Substitutions in a minibinder against a DUF551 domain-containing protein

The target is a DUF551 domain-containing protein, modelled with this sequence: MDWIKCSERLPEIRDDSVIVYFSNGSMDMVHIEDCFRDIGAGVDENGNQLWTKWYLSIGITHWQPLPEPPTEE

The starting binder was: MRYSLEALRPIIKFSRRYSTKPLEPMMEHLREVGERDGKLARRMAREAVEVLERASSMSRREWISRLERILEKYERLAAQ

The predicted pose of the binder on its target:
């Protein structure tokens, strides 16, 4: 199973979960909207609100879809 | 100050929901926010970063609780 780089493609925002890989070497299953939504990034020199993606602030570098559920049961 | 609260609150929410602790990215985010949001925000960010710097030496429950107290403190200060 191959990791998808967040720098190349982000998961579509929907009510679903993905597996993520963090820059500290850990991984977890997360809800997409918890980690990939926009968050405020301060203001620019003109006072305009800046935005960034939350996944950058928590160090998510890669993601992949959840594995298929088991076929028995 | 609003931006700084919006950085700390999601860190707490993430940490309560998930077992991972991406401490270094969280600290970097808080430092950047503190640089942009004024004197009060810088103080909040420094307090929160100090907790995260020591998070490996305390339980997850404890460092999250300390962050929650910092958030409550600065929400009150920002409301004045």
């Amino acid at each position: 199973m191959d990791w998808i780089k967040c720098s190349e493609r982000l998961p579509e925002i929907r009510d679903d979960s993905v597996i993520v890989y963090f820059s500290n070497g850990s991984m977890d299953m997360v809800h997409i909207e918890d980690c990939f939504r926009d968050i405020g990034a301060g203001v620019d020199e003109n006072g305009n609100q800046l935005w960034t993606k939350w996944y950058l602030s928590i160090g998510i570098t890669h993601w992949q879809p959840l594995p298929e559920p088991p076929t028995e049961e | 100050m609003r931006y700084s609260l919006e950085a700390l609150r999601p860190i707490i929410k993430f940490s309560r929901r998930y077992s991972t602790k991406p401490l270094e990215p969280m600290m970097e985010h808080l430092r950047e926010v503190g640089e942009r949001d004024g004197k009060l925000a810088r103080r909040m960010a420094r307090e929160a970063v100090e907790v995260l710097e020591r998070a490996s030496s305390m339980s997850r429950r404890e460092w999250i609780s300390r962050l929650e107290r910092i958030l409550e403190k600065y929400e009150r200060l920002a409301a004045q």

All structures and outcomes here were computed rather than measured, with each effect judged by comparing predicted interfaces.

The first candidate carried Tyr3Arg in the binder's first helix. The starting design could not be placed reliably on the target, so the tyrosine had no known partners. The result was a predicted loss. The variant's placement was also uncertain, leaving no contacts to explain it.

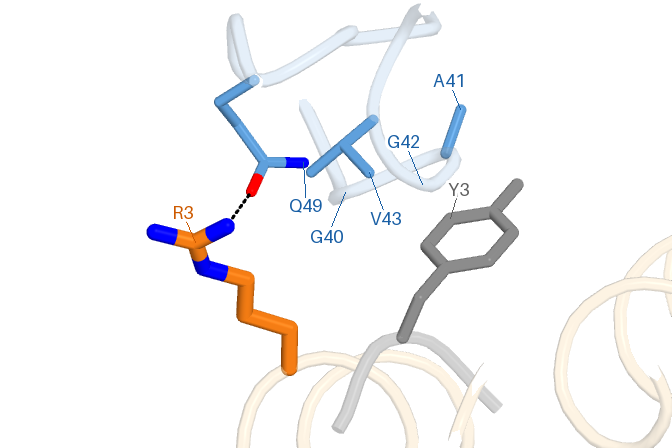
Tyr3Arg near target Val43 and Gln49, with the old side chain gray, the new one orange and target residues blue. Here and below, any dashes link polar atoms that lie close in one sampled model; the text goes by what most predictions agree on, which may be fewer bonds.

Arg61Glu, in the fourth helix, likewise replaced a residue with no established contacts. It was predicted to bind more tightly and became the best design so far. The binder now had a defined pose, but Glu61 made no consistent contact with the target, so any benefit was presumably indirect, perhaps through charge or helix stability.

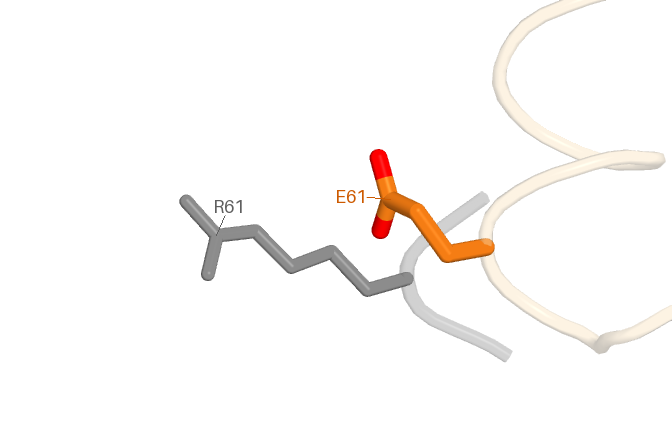
Arg61Glu, with no target residue close enough to draw.

Pro22Asp changed a residue in the loop between the first two helices, where the proline lay against target Ile58. This brought a large predicted loss, and the pose became unreliable. The loop as it then stood may have depended on proline's rigidity or nonpolar surface.

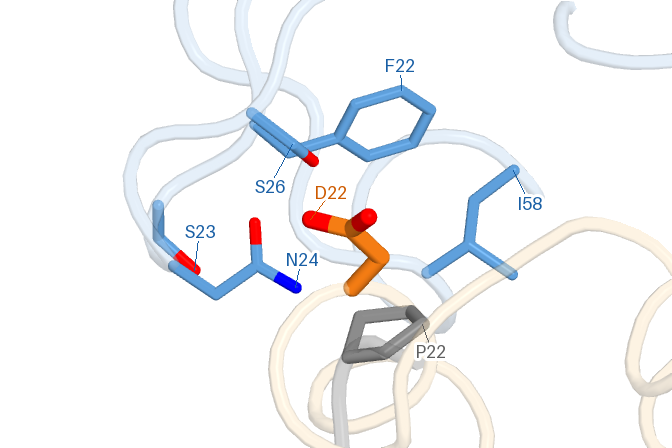
Pro22Asp overlaid on the earlier pose, near target Phe22, Asn24 and Ile58.

In the second helix, His29Phe replaced a histidine that rested on target Ser57 and hydrogen-bonded to it. The candidate scored far below the best design so far and could not be placed with confidence. Phenylalanine cannot make that bond, which may have mattered in this setting.

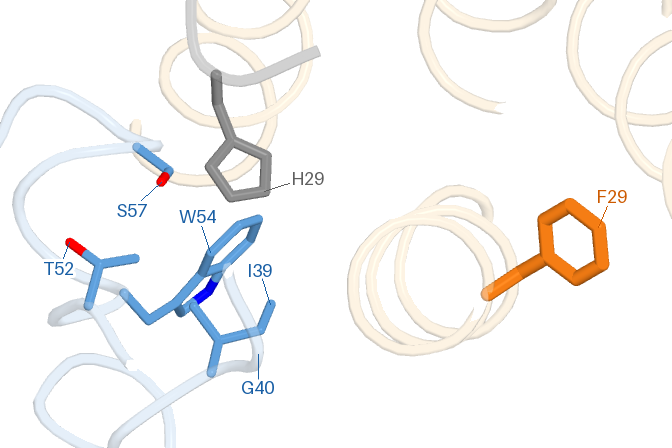
His29Phe overlaid on the earlier pose, near target Trp54 and Ser57.

Met26Asn altered a residue whose backbone hydrogen-bonded to that of target Ser57. It was predicted to bind more weakly. Asn26 kept that bond, leaned on Ser57 and added a hydrogen bond to the backbone of target Leu56, but the binder sat differently. The new bond apparently did not make up for losing methionine's nonpolar side chain.

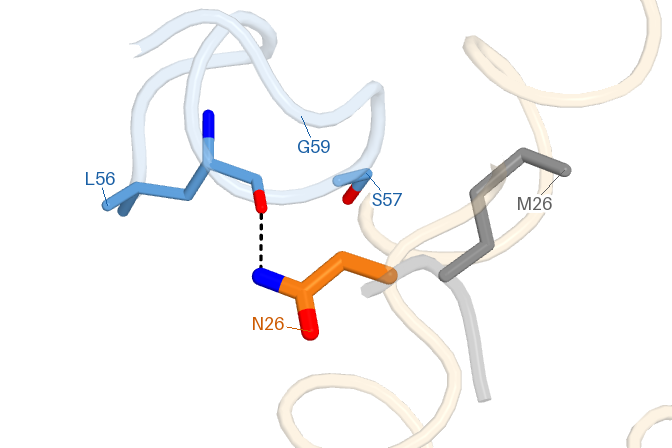
Met26Asn near target Leu56 and Ser57, with the old binder overlaid on the new pose.

Next door, Pro25Ala removed a ring that sat against target Ile58 and Gly59, and this was predicted to diminish binding. Alanine only grazed that surface and the binder shifted, bringing its first helix onto target Ser57 while its Tyr3 left target Val43 and Gln49. The proline probably helped hold the binder in register.

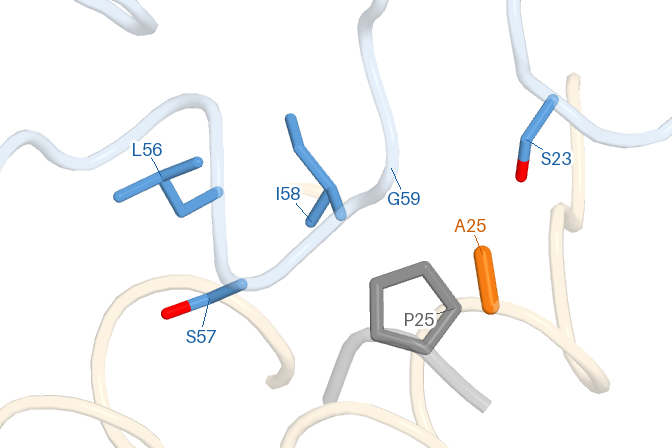
Pro25Ala near target Ser57, Ile58 and Gly59.

Ile11Arg exchanged a first-helix residue that packed against target Trp54. The variant was predicted to bind far worse and had no dependable pose. A long, charged side chain is probably a poor replacement for compact hydrophobic contact with this ring.

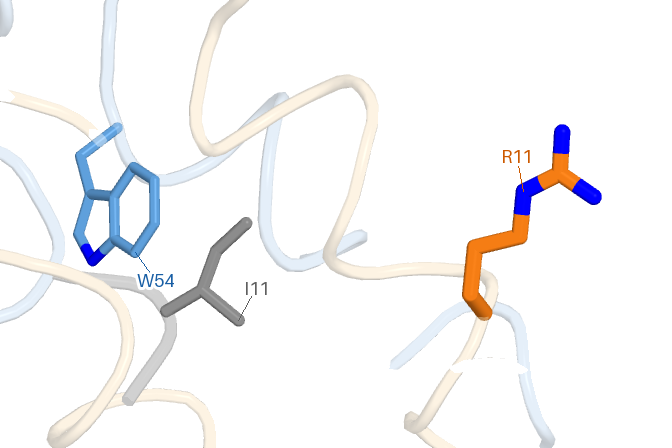
Ile11Arg overlaid on the earlier pose, beside target Trp54.

Pro10Ser changed the preceding residue, which touched target Ile39 and Trp54. It gave a predicted gain and was carried forward. Serine stayed against Trp54 and hydrogen-bonded to target Arg37, while binder Tyr3 picked up target Gly40. Proline lacks the backbone NH that a helix needs, so removing it may have counted for as much as the new bond.

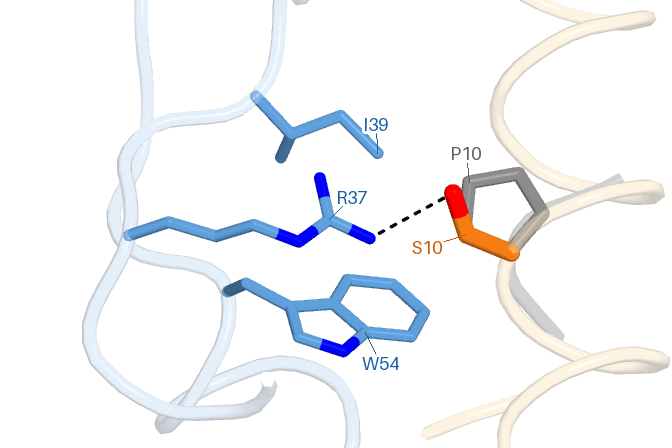
Pro10Ser near target Arg37, Ile39 and Trp54.

Back in the loop, Lys21Gly replaced a lysine whose backbone hydrogen-bonded to target Asn24. The candidate scored above the best design so far and took its place. Glycine itself made little contact, but binder Thr20 traded its hydrogen bonds with target Asn24 and Ser26 for one with Asp28, and binder Tyr18 reached target Asp34. The added flexibility probably let the loop settle more comfortably.

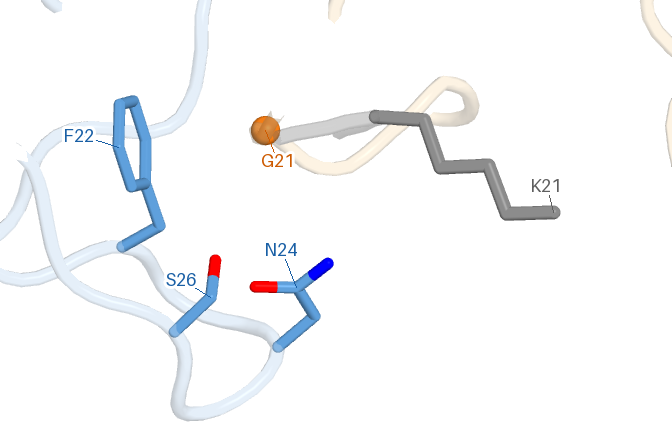
Lys21Gly near target Phe22, Asn24 and Ser26.

Thr20Gly then removed the side chain that lay on target Ser26 and bonded to Asp28. This was predicted to boost binding and was kept. Although Gly20 only brushed the target, the backbones of binder Ser19 and Gly21 gained hydrogen bonds to target Asp28 and Asn24, respectively, and Tyr18 packed against Asp28. A loop with little bulk seems able to offer its backbone to this polar edge.

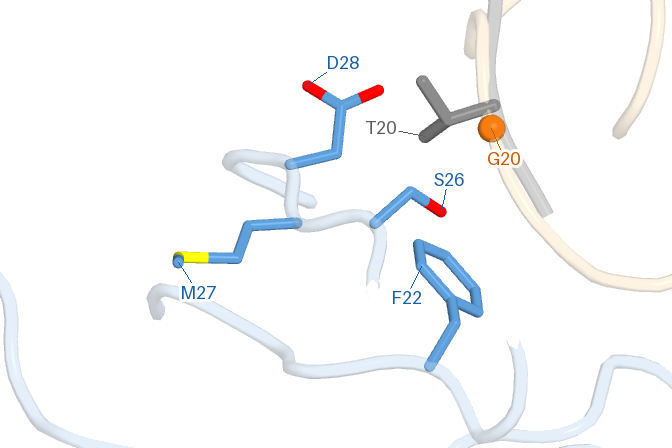
Thr20Gly near target Phe22, Ser26 and Asp28.

Ser10Glu replaced the serine that touched target Trp54 and bonded to Arg37. Predicted binding was essentially unchanged, and serine stayed. Glutamate formed a salt bridge with Arg37 and packed on target Ile39 and Trp54, but the cost of desolvating and ordering it may have cancelled the benefit.

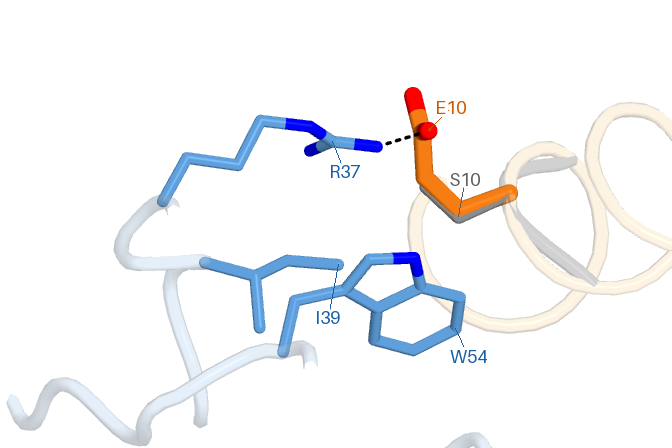
Ser10Glu near target Arg37, Ile39 and Trp54.

The next candidate combined Pro22Ser + His29Phe. The proline now lay against target Phe22, Asn24 and Gly59, and the histidine still bonded to target Ser57. The pair was predicted to bind better, and both were carried forward. Ser22 hydrogen-bonded to target Ser23 and Asn24 and made a backbone-to-backbone bond with Ile58, while Phe29 spread across target Ile39, Thr52, Trp54 and Ser57. Binder Ser10 lost its bond to Arg37. Neither substitution can be credited separately, and the earlier loss with His29Phe alone suggests that its effect depended on the surrounding sequence.

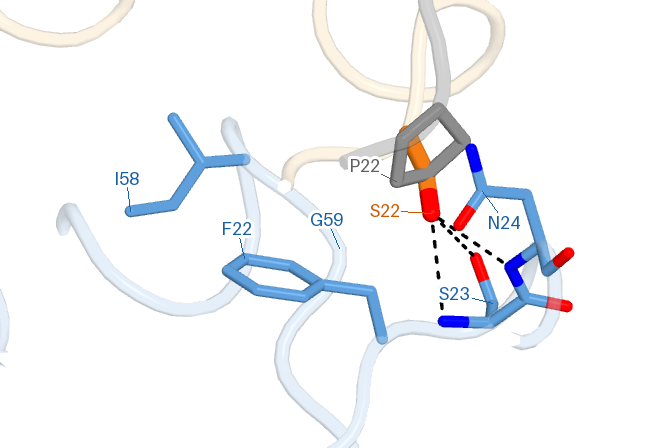
Pro22Ser near target Ser23, Asn24 and Ile58.

Ser19Arg changed a loop residue that bonded to target Asp28 through both backbone and side chain. It made no appreciable difference to predicted binding and was not adopted. Arginine kept the backbone bond without forming a salt bridge, suggesting that the backbone matters more here.

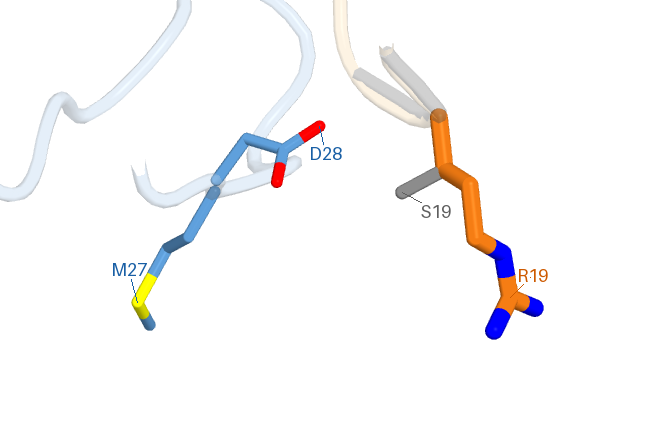
Ser19Arg near target Met27 and Asp28.

Phe29Ile replaced the ring lying across target Ile39, Thr52, Trp54 and Ser57. A predicted loss followed. Isoleucine reached only Ser57, and binder Ile11 also lost contact with Trp54. Hydrophobicity alone was apparently not enough, and this patch seems to need the reach of a broad ring.

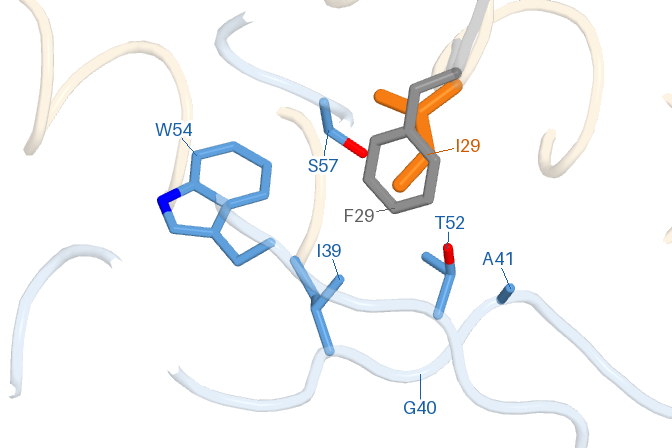
Phe29Ile near target Ile39, Thr52, Trp54 and Ser57.

Phe14Trp + Val33Leu enlarged two binder residues, the first packed against target Phe22, Cys35 and Ile58, the second against target Ala41. The candidate was predicted to bind much more weakly, and no reliable pose emerged. Crowding at either site is plausible, but the two effects cannot be separated.

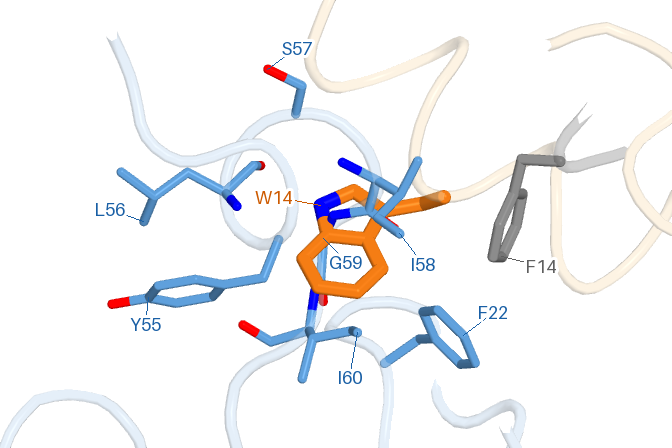
Phe14Trp overlaid on the earlier pose, near target Phe22 and Ile58.

Tyr18Pro + Gly21Ser altered the loop. The tyrosine covered target Asp28, Val30 and Asp34 and hydrogen-bonded to Asp34 and the backbone of His31, while the glycine's backbone bonded to target Asn24 and Ser26. This variant scored far below the best design so far, with its placement left uncertain. Losing the tyrosine's contacts, restricting the loop's backbone, or both could be responsible.

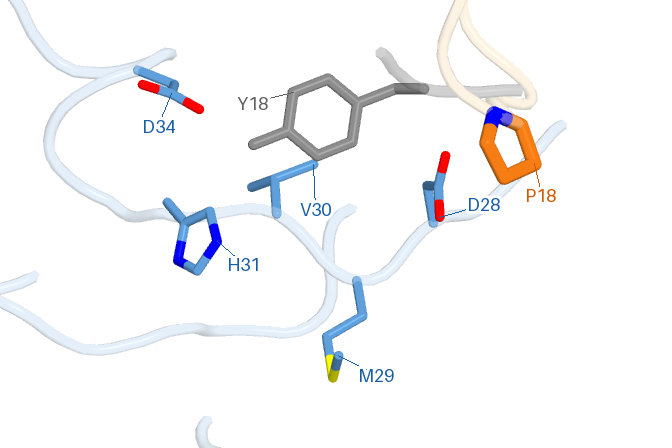
Tyr18Pro overlaid on the earlier pose, near target Asp28, Val30, His31 and Asp34.

Ser22Asp replaced the serine bonded to target Ser23, Asn24 and the Ile58 backbone. The prediction stayed about level, so serine was retained. Aspartate kept hydrogen bonds to the same partners. It had fared very badly at this position earlier, so the glycines introduced since may have helped the loop accommodate it.

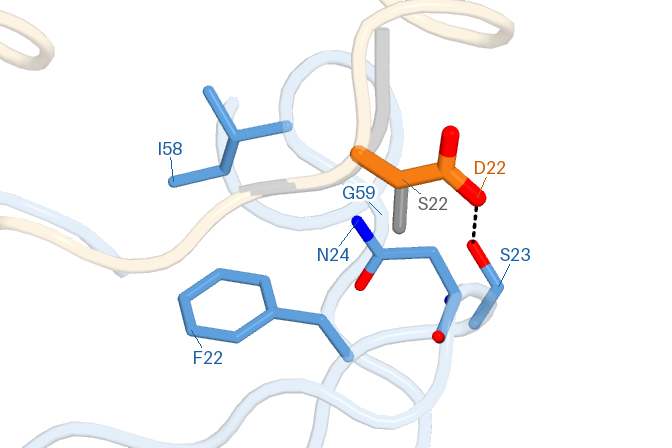
Ser22Asp near target Ser23, Asn24 and Ile58.

Tyr18His + Gly21Ala again changed the tyrosine reaching target His31 and Asp34 and the glycine bonded to target Asn24 and Ser26. It was predicted to bind worse. His18 touched target Val30 and bonded to Asp28 but no longer reached His31 or Asp34, and Ala21 kept only the Asn24 bond. Binder Ser19 and Gly20 also let go of Asp28, so either substitution may have disturbed the loop as a whole.

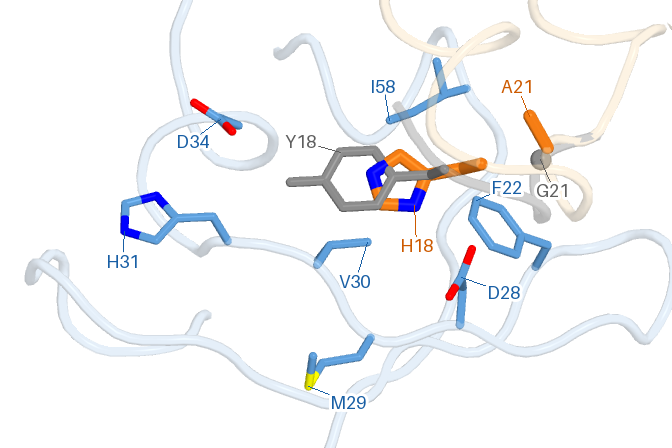
Tyr18His + Gly21Ala near target Phe22, Asp28, Val30 and Asp34.

Tyr3Leu + Tyr18Asn replaced Tyr3, which lay along target Gly40, Gly42, Val43 and Gln49, together with the loop tyrosine spanning target Asp28 to Asp34. The outcome was a large predicted loss. Leu3 kept only Gly42 and Gln49, and Asn18 bonded to target Asp28 and the Met29 backbone but gave up the tyrosine's packing. Both sites lost aromatic surface, a likely cause, though their shares are unknown.

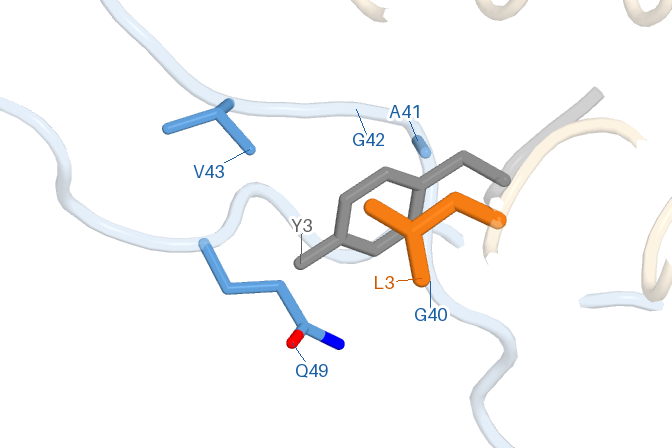
Tyr3Leu near target Gly40, Gly42, Val43 and Gln49.

The best design overall carried Pro10Ser + Thr20Gly + Lys21Gly + Pro22Ser + His29Phe + Arg61Glu. It had a confidently modelled interface and was predicted to bind far better than the start.

Its sequence was: MRYSLEALRSIIKFSRRYSGGSLEPMMEFLREVGERDGKLARRMAREAVEVLERASSMSREEWISRLERILEKYERLAAQ

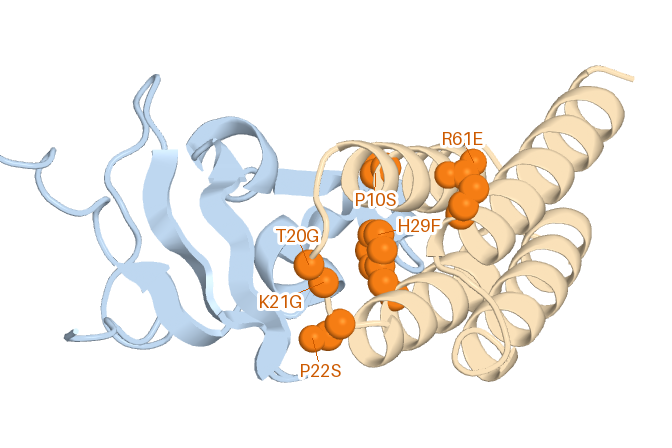
The final complex, with the target pale blue, the binder pale orange and the substituted side chains as orange spheres.

The predictions favor nonpolar packing around target Trp54 and Ile58, supplied by binder Ile11, Phe14, Pro25, Met26 and an aromatic ring at 29. On the flanks they favor Tyr3 along target Gly40 to Val43, and Tyr18 over target Val30 with hydrogen bonds to His31 and Asp34, although Tyr18 was only ever changed alongside another residue. Binder Arg17 also paired with target Asp34, and Val33 and Arg36 met target Ala41, but none of these was tested alone.

Along the target's polar edge from Ser23 to Asp28, the predictions favor a flexible loop that binds largely through its backbone, with glycines at binder positions 20 and 21 and a small polar residue at 22. Positions 10 and 19 tolerated charged side chains without benefit, and glutamate was preferred to arginine at 61, away from the interface. The predictions argue against proline at 10, arginine at 11, smaller side chains at 25 and 29, asparagine at 26, and enlarging 14 and 33 together. Positions 22 and 29 also warn that a substitution disfavored in one version of the binder can be acceptable in another.